Side-chain recognition between a nanobody and peptide deformylase

A cysteine, set in a loop just beyond a strand bearing adjacent glutamates, distinguished the site on the target, bacterial peptide deformylase. Around it lay aromatic rings, aliphatic side chains and stretches of backbone available for hydrogen bonding. The binder was a nanobody of 120 residues. Every structure and every effect on binding described here was computed rather than measured.

Target sequence: MPILPIRTIGDPVLSHRAREVETIDARLDQLIEDMIVTMHEAPGVGLAAPQVGVDLRLFVWDIGDGPDVAINPEIVERTGTWRYEEGCLSVPGYFWPIERPRTVLLRYVTRDGEVAELEGSDLLGRVFQHETDHLDGVLLIERLDEEERREAKQRIARERWLGN

Starting nanobody: EVQLVESGGGLVQPGGSLTLSCAASGSLSIFLKVAWYRQAPGKKRELVAEIFINGITKYMDSVKGRFTISRDNAKNSVYLQMNSLRAEDTAVYYCAAADGLDRGHEYDHWGQGTLVTVSS

Predicted complex (target, then binder):
């Protein structure tokens, strides 16, 4: 199974809203399997289609219960708060503590085409929010406050310039 | 501020076995990955084995087939089963954990270490 290349900050696919999935077919099934393999080999616990260069609203995840997929996901409820350090395969080498709701309810379409809802707390809730952000073109640095965000963008630009 | 405490080290003969344990003061379920490192005198610290929250494991080549890492989230514990021990496995063994989302996080929680001596 091929390992799909991971796109990194600066790639336009990561910065705009991904398109809704309209058809669940064998091509989509193959993409899902390729994304799961890519996530596991990285390794990671979540991966959104834009991160592998595909402008579609889906992500895969696996936090120990086996891999799963969310098609056209939407976070429909949010409760609590949790400050937790986040990094991202698409912004390699950088990590920030980010405050987000602790628990979310994710509504999505399964690979069988059925509507499902799943509550995620703690790490699972964090994965759901992080990966859903990718589908909206939002990298974790956009979740920093304005001063932190400005500093983060300057640091990334400087270090990529000097290290390249 | 999670604390990690290793135990189970000691003196063992070549070919013997030991089980190292690492107890966390808080929930392991927030850690993306947990690992065992080791450091022999005068050597650099090296990754021995790591286990991700989704069960994926990685081992250094010299311990594959002899060592097994596992985690028990209900007991907030990580284990290293070491079989067929060799003199070159002599080292201080450290438990480490990385919180945060994504594989790129460095290990930022460390235990005090437990000494394993393999000697005839």
């Amino acid at each position: 199974m091929p390992i799909l290349p991971i796109r990194t900050i600066g790639d336009p696919v990561l910065s705009h809203r991904a398109r809704e999935v309209e058809t669940i077919d064998a091509r989509l099934d193959q993409l899902i399997e390729d994304m799961i393999v890519t996530m596991h080999e990285a390794p990671g616990v979540g991966l959104a289609a834009p991160q592998v260069g595909v402008d579609l609203r889906l992500f895969v995840w696996d936090i120990g219960d086996g891999p799963d997929v969310a098609i056209n996901p939407e976070i429909v409820e949010r409760t609590g708060t949790w400050r937790y350090e986040e990094g991202c395969l698409s912004v390699p080498g950088y990590f920030w503590p980010i405050e987000r709701p602790r628990t979310v309810l994710l509504r999505y379409v399964t690979r069988d085409g059925e509507v499902a809802e799943l509550e995620g707390s703690d790490l699972l809730g964090r994965v759901f929010q992080h990966e859903t952000d990718h589908l909206d073109g939002v990298l974790l640095i956009e979740r920093l406050d304005e001063e932190e965000r400005r500093e983060a963008k300057q640091r990334i630009a400087r270090e990529r310039w000097l290290g390249n | 501020e999670v604390q990690l405490v290793e135990s189970g080290g000691g003196l063992v003969q070549p070919g013997g076995s030991l089980t190292l344990s690492c107890a966390a003061s808080g929930s392991l379920s927030i850690f993306l990955k947990v690992a065992w490192y080791r450091q022999a005198p005068g050597k650099k610290r090296e990754l021995v084995a790591e286990i991700f929250i989704n069960g994926i494991t990685k081992y250094m080549d010299s311990v594959k087939g002899r060592f097994t890492i596992s985690r028990d989230n209900a007991k907030n514990s990580v284990y290293l089963q070491m079989n067929s021990l060799r003199a070159e496995d002599t080292a201080v063994y450290y438990c480490a954990a990385a919180d945060g989302l994504d594989r790129g996080h460095e290990y930022d929680h460390w235990g005090q270490g437990t000494l394993v001596t393999v000697s005839s």

Residues were numbered sequentially along each chain, not by an antibody scheme. In the starting model, Ile30 and Leu32 of the nanobody's first binding loop, CDR1, rested on the target's Trp82 and Val45. In CDR2, Phe52, Ile53, Asn54 and Ile56 covered a target surface that included His40, Pro43, Asp62, Ile63 and Leu123. CDR3 ran along the target from Tyr84 to Gly87 and reached Phe95. Each variant was made from the best design so far, called the current lead, and compared with it.

1. Once Ile53→Leu and His105→Phe were made, the predicted interaction with the target was severely undermined. In the starting design, Ile53 of CDR2 lay against the target's Ile63 and Leu123, and His105 of CDR3 against its Phe95. The variant could not be placed reliably on the target, so its contacts were unknown. Both mutations looked modest, one moving a branch point and the other exchanging a polar ring for a nonpolar one, but neither could be blamed separately. The starting design remained the current lead.

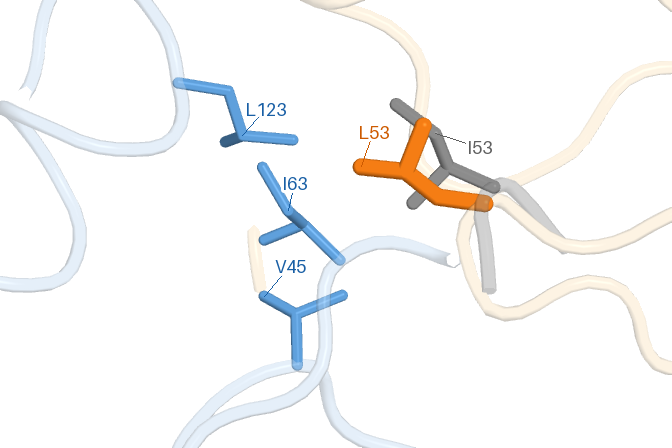
Ile53→Leu is shown beside the target's Val45, Ile63 and Leu123, with the old side chain gray, the new one orange and target residues blue. Here and below, any dashes link polar atoms that lie close in one sampled model; the discussion ignores those that don't recur across predictions.

2. With Asp99→Ala and Gly104→Val, both in CDR3, the binder was predicted to outperform the current lead. Asp99 had held its negative charge near the target's Glu85, whereas alanine was neutral and only grazed the target's Tyr84. Gly104 had made no lasting contact, whereas valine lay against the target's Phe95. Relief of repulsion and added hydrophobic contact were both plausible causes, though their shares could not be separated. Both mutations were carried forward.

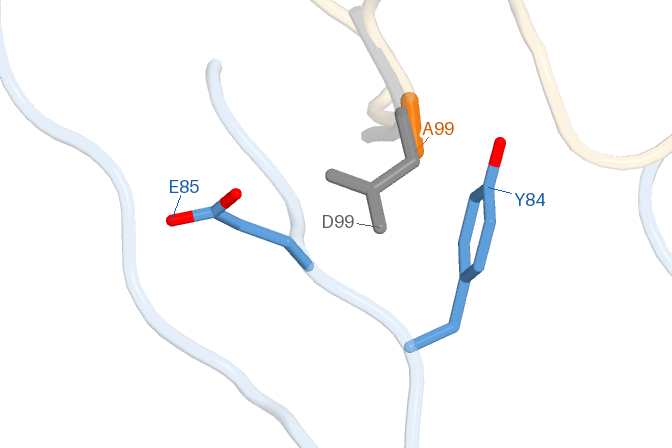
Asp99→Ala is shown with the target's Tyr84 and Glu85.

3. The Ile30→Phe form of the binder was expected to grip the target about as tightly as the current lead. In that lead, this CDR1 residue made a backbone hydrogen bond to the target's Tyr84. Phenylalanine kept the bond and added packing against the target's Trp82 and Asp122. The position evidently had room for a ring, but the extra contact brought no clear advantage, and Ile30 was retained.

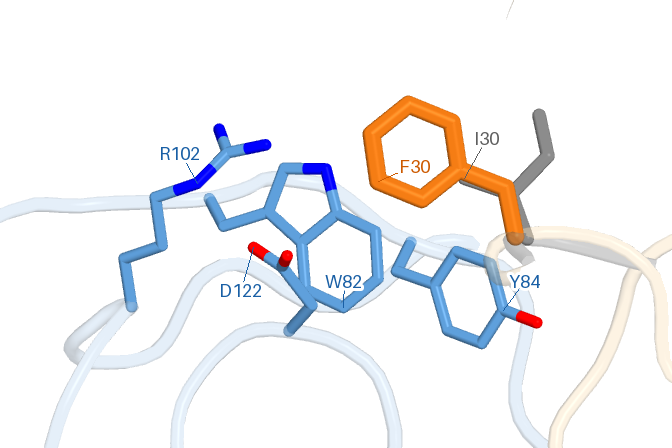
Ile30→Phe is shown with the target's Trp82, Tyr84, Arg102 and Asp122.

4. The variant carrying Ile56→Leu and Asp102→Tyr showed reduced predicted binding. At position 56 in CDR2, either side chain rested on the target's His40. In CDR3, Asp102 had touched the target's Gly87 and Cys88 and hydrogen-bonded to the cysteine's backbone. Tyrosine lost that bond but spread onto the target's Gly44, Leu89 and His130, and bonded to its Glu131 and the backbone of its Gly46. These broader contacts did not explain the decline. Burying a bulky ring among polar groups may have carried a cost, or the leucine may have been responsible. Neither mutation was kept.

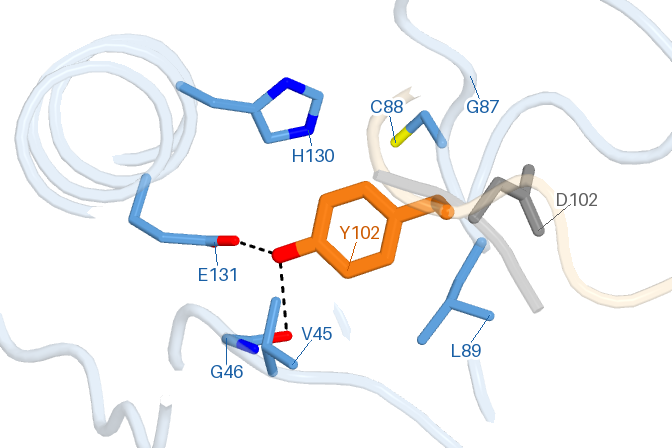
Asp102→Tyr is shown among target residues including Gly46, Gly87, Cys88, Leu89, His130 and Glu131.

5. After Val104→Gly and His105→Arg were made in CDR3, the computed interaction stayed about as it was in the current lead. Valine and histidine had both leaned on the target's Phe95. Glycine made no persistent contact, and arginine formed a salt bridge with the target's Glu85 instead. A gain in charge pairing may have offset the lost packing, although both effects could simply have been small. The current lead kept Val104 and His105.

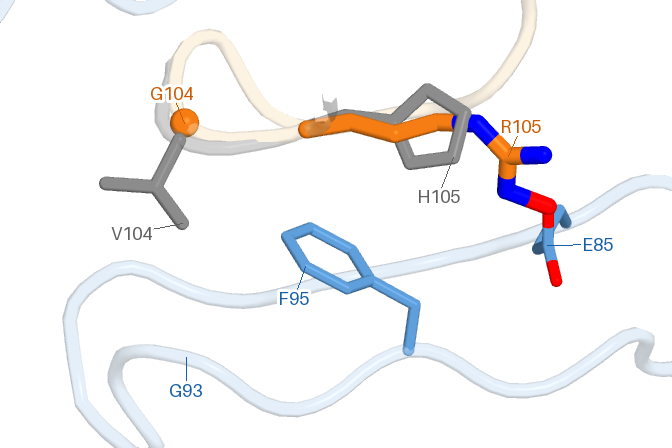
His105→Arg and Val104→Gly are shown with the target's Glu85, Gly93 and Phe95.

6. When Asp108→Glu was assessed, the modelled binder outperformed the current lead. This CDR3 residue lay near the like charge of the target's Glu85 both before and after the mutation, so the contacts offered no explanation. The extra methylene group might have given the carboxylate more freedom to find a comfortable position. Glu108 was carried forward with Ala99 and Val104.

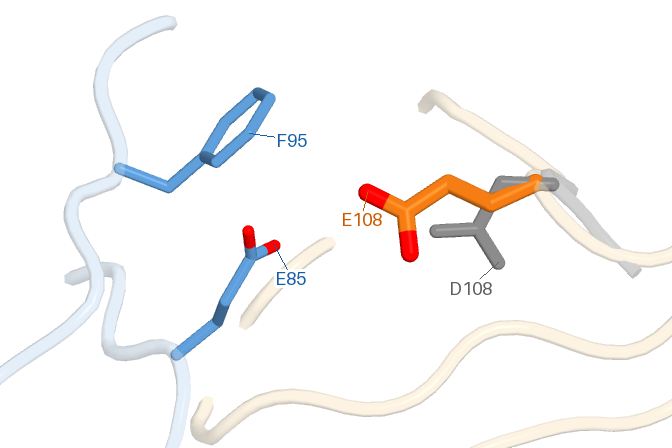
Asp108→Glu is shown with the target's Glu85 and Phe95.

7. The Glu108→Tyr form was predicted to hold the target less tightly than the current lead. The mutation removed a CDR3 negative charge from the neighbourhood of the target's Glu85 and laid an aromatic ring against its Phe95. Both changes would ordinarily seem helpful, and they did not account for the result. Glutamate perhaps supported the conformation of the loop in a way that tyrosine could not. Glu108 stayed.

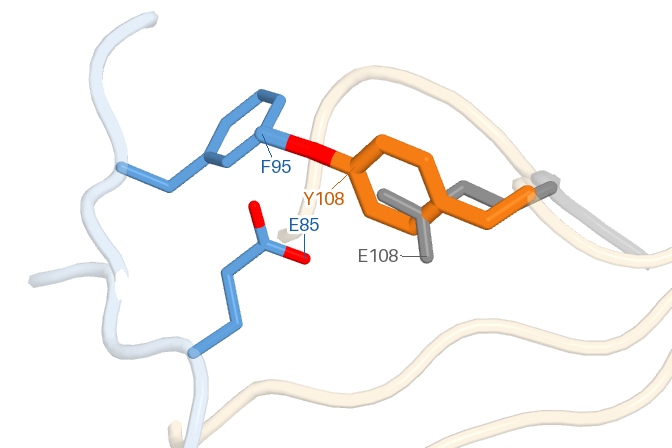
Glu108→Tyr is shown with the target's Glu85 and Phe95.

8. The variant combining Phe52→Val and Gly100→Ile showed reduced binding in the prediction. In CDR2, the smaller valine still met the target's Pro43. In CDR3, the backbone hydrogen bond from Gly100 to the target's Tyr84 gave way to isoleucine packing against its Glu85 and Phe95, and the nanobody shifted. Its Leu32 moved from the target's Val45 to Leu123. Its Leu101 gained contact with the target's Gly44 but lost a backbone bond to Glu85 and packing on Glu86. A side chain at position 100 may have pushed CDR3 off the strand, although the valine could also have contributed. Both mutations were set aside.

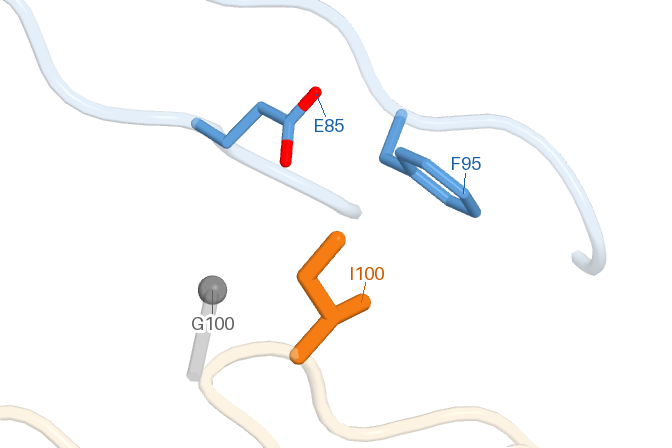
Gly100→Ile is shown with the target's Glu85 and Phe95, with the old binder laid onto the new pose.

9. Once Gly100→Arg was made, the modelled interaction was weakened. Arginine formed a salt bridge with the target's Glu85 and lay against its Phe95, but the glycine's bond to the target's Tyr84 disappeared and the nanobody again moved. Its Ile30 also lost a bond to Tyr84, while its Leu32 left the target's Val45 for Leu123, replacing the binder's Ile53 there. The binder's Leu101 and Asp102 picked up the target's Gly44 and Phe95, respectively. An attractive charge pair apparently could not repay the disturbance elsewhere, and Gly100 was retained.

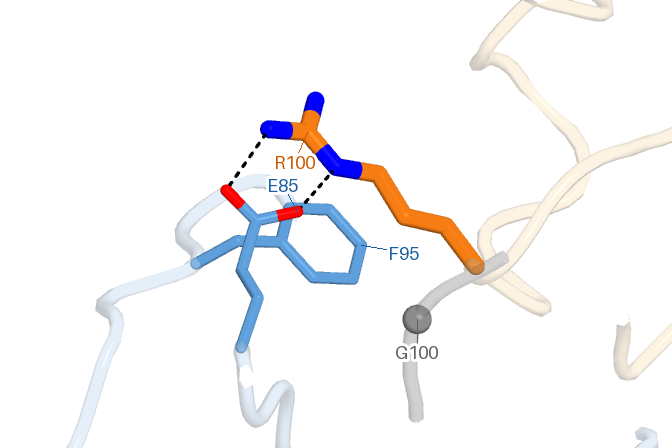
Gly100→Arg is shown with the target's Glu85 and Phe95, with the old binder superimposed on the new pose.

10. With Asp102→Arg and Ala99→Arg in CDR3, the binder was predicted to fall far below the current lead. Ala99 had only brushed the target's Tyr84. In this lead, Asp102 had bonded to the backbone of the target's Val45 while sitting near its Glu131. Positive charges might have seemed suited to such acidic surroundings, but no dependable bound arrangement emerged. One or both long side chains may have been too large for the space beside the target. Neither was adopted.

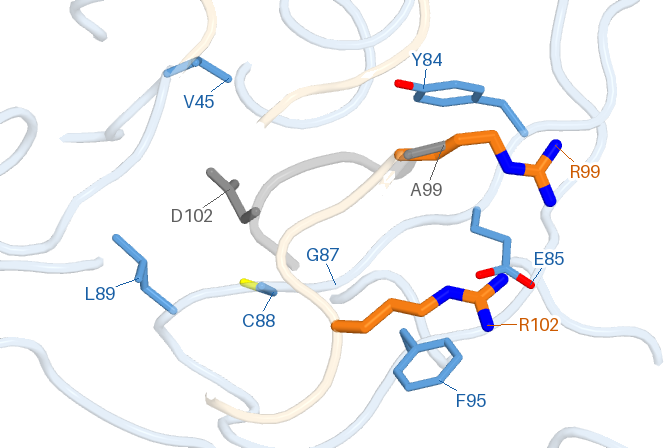
Asp102→Arg and Ala99→Arg are shown on the earlier design's pose, near target residues including Val45, Tyr84, Glu85 and Cys88.

11. The Leu32→Lys form was expected to grip the target far less tightly. Leu32 of CDR1 had rested on the target's Val45, and the lysine variant yielded no trustworthy model of the complex. A likely reason was that lysine brought a charged amino group to a hydrophobic surface, where it would give up water without finding a compensating partner. The current lead kept its leucine.

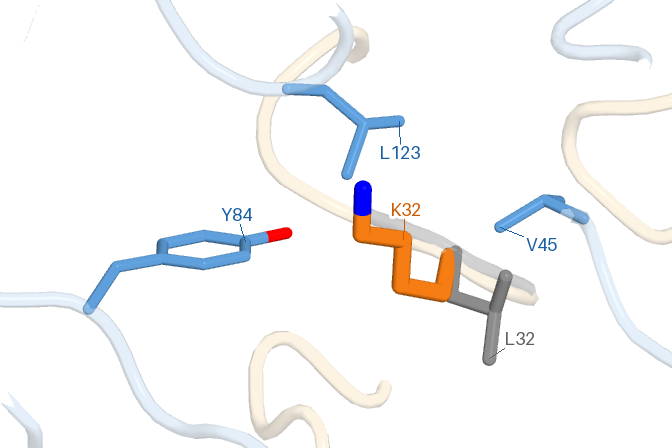
Leu32→Lys is shown on the earlier design's pose with the target's Val45, Tyr84 and Leu123.

12. The Asn54→Tyr variant showed greatly reduced predicted binding. Asn54 of CDR2 had hydrogen-bonded to the backbone of the target's Gly44 and Asp62 while nestling against Asp62 and Ile63. Tyrosine still touched Asp62, but lay on the target's His40 and bonded to that backbone instead. The binder's Leu32 and Ile53 lost the target's Val45 and Leu123, respectively, although its Ile30, Leu101 and Asp102 gained packing on the target's Trp82, Val45 and Leu89. The compact amide seemed to bridge neighbouring target loops with a geometry that a long phenol could not reproduce. Asn54 was retained.

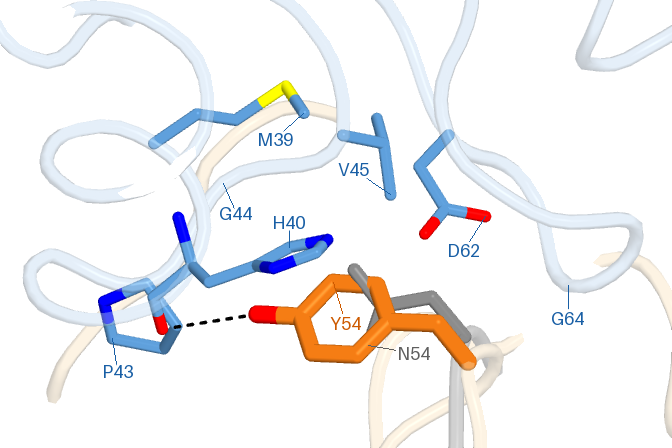
Asn54→Tyr is shown among target residues including His40, Gly44, Val45 and Asp62.

13. With Ile53→Met in place, the computed interaction was badly undermined. The CDR2 isoleucine had sat against the target's Ile63 and Leu123, whereas the methionine variant could not be positioned with confidence. Leucine had fared similarly in the first variant, though alongside another mutation. Since all these side chains were hydrophobic and of similar size, the results suggested a preference for the stiffer, β-branched shape of isoleucine, which stayed in the current lead.

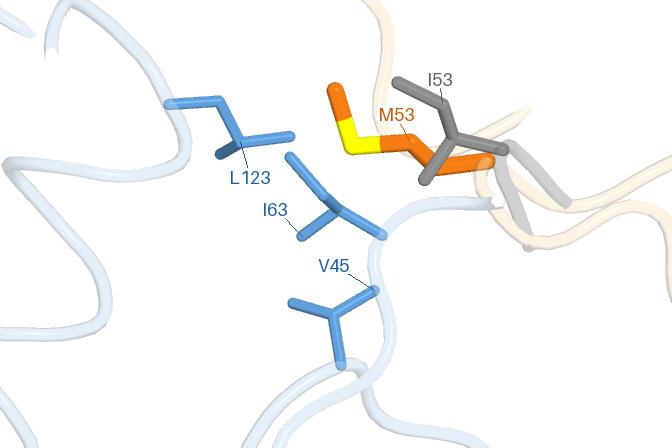
Ile53→Met is shown on the earlier design's pose with the target's Val45, Ile63 and Leu123.

14. When Gly100→Ala was assessed, the binder underperformed the current lead by a wide predicted margin. Glycine had offered its backbone to the target's Tyr84, and with only a methyl group added, no reliable binding mode was found. Bulk alone was a poor explanation, because arginine had cost less. CDR3 more probably needed a backbone conformation or a close approach that only glycine allowed. The mutation was dropped.

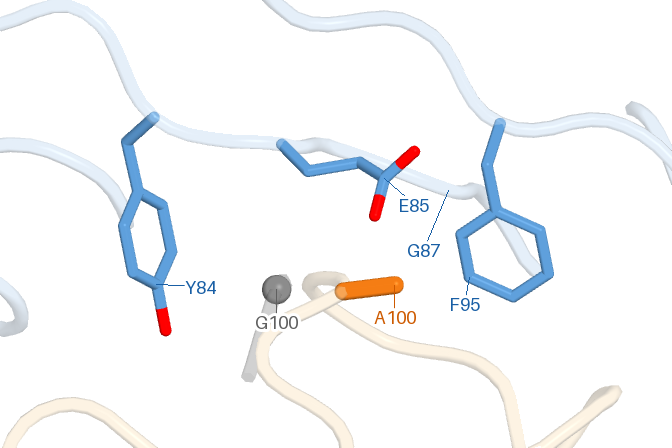
Gly100→Ala is shown with the target's Tyr84, Glu85, Gly87 and Phe95.

15. The Gly100→Leu form was modelled as holding the target much less tightly. No credible complex remained in which to look for the glycine's bond to the target's Tyr84. Small, branched and charged replacements at this CDR3 position had now all accompanied a decline, which supported the inference that the absence of a side chain mattered. The contacts did not reveal why the isoleucine and arginine variants found shifted poses while the others did not. Gly100 remained.

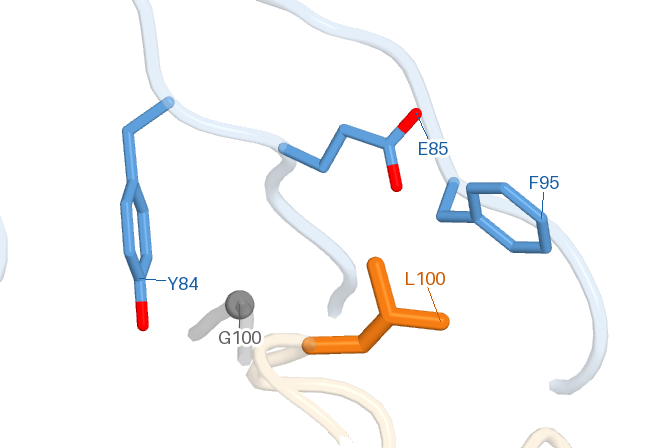
Gly100→Leu is shown with the target's Tyr84, Glu85 and Phe95.

16. The Arg103→Gly variant showed improved predicted binding. In the current lead, this CDR3 arginine had only skimmed the target's Phe95, whereas glycine made a main-chain hydrogen bond with the backbone of the target's Pro43. The binder's Leu101 exchanged its backbone bonds with the target's Glu85 and Gly87 for bonding with Val45, and its Ile30 and Ala99 settled onto the target's Trp82 and Tyr84. Replacing a large, little-used side chain with a flexible residue probably let the loop seat itself differently. The mutation was kept.

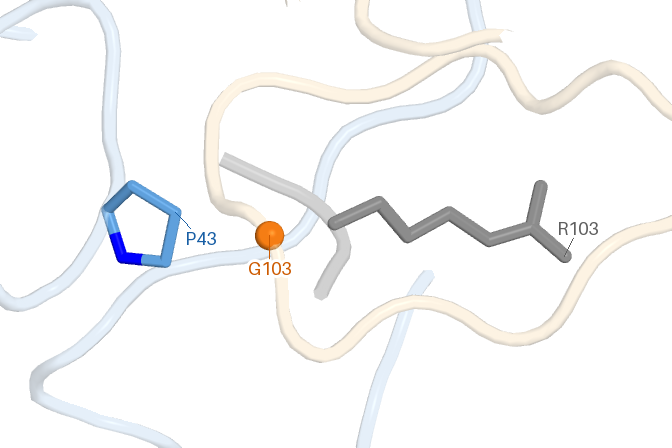
Arg103→Gly is shown with the target's Pro43, with the old binder laid onto the new pose.

The best design overall was variant 16, which carried Asp99→Ala, Arg103→Gly, Gly104→Val and Asp108→Glu. It was predicted to bind far better than the starting nanobody, although confidence in its modelled interface was only moderate.

Final nanobody: EVQLVESGGGLVQPGGSLTLSCAASGSLSIFLKVAWYRQAPGKKRELVAEIFINGITKYMDSVKGRFTISRDNAKNSVYLQMNSLRAEDTAVYYCAAAAGLDGVHEYEHWGQGTLVTVSS

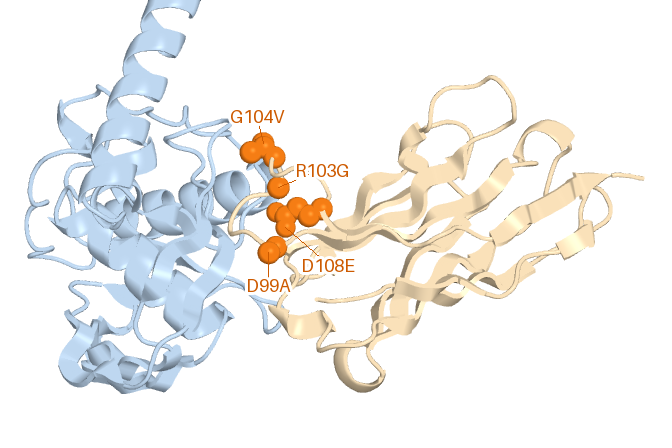
The whole final complex is shown with the target pale blue, the binder pale orange and the side chains that differ from the start as orange spheres.

Against this target, the predictions favored closely fitted side chains in CDR1 and CDR2: a nonpolar Leu32 on the target's Val45, a β-branched Ile53 against its Ile63 and Leu123, and the small amide of Asn54 between the backbones of its Gly44 and Asp62. Binder position 30 accepted either isoleucine or phenylalanine. The binder's Phe52 and Ile56 covered the target's Pro43 and His40, but neither was varied alone.

In CDR3, the predictions favored small residues and backbone hydrogen bonds, with glycine at positions 100 and 103. Between these, Leu101 lay against the target's Val45, Glu86, Arg126 and His130, and Asp102 bonded to the backbone of its Cys88 and Leu89. The binder's Ala99 and Val104 were favored as a pair, although the valine had no steady contact in the final model, where His105 covered the target's Phe95. Glutamate was preferred at binder position 108 for reasons the contacts left open. The changes to avoid, by these predictions, were a side chain at 100, lysine at 32, methionine and possibly leucine at 53, a large ring at 54 and, on the evidence of paired mutations only, bulky residues at 99 and 102.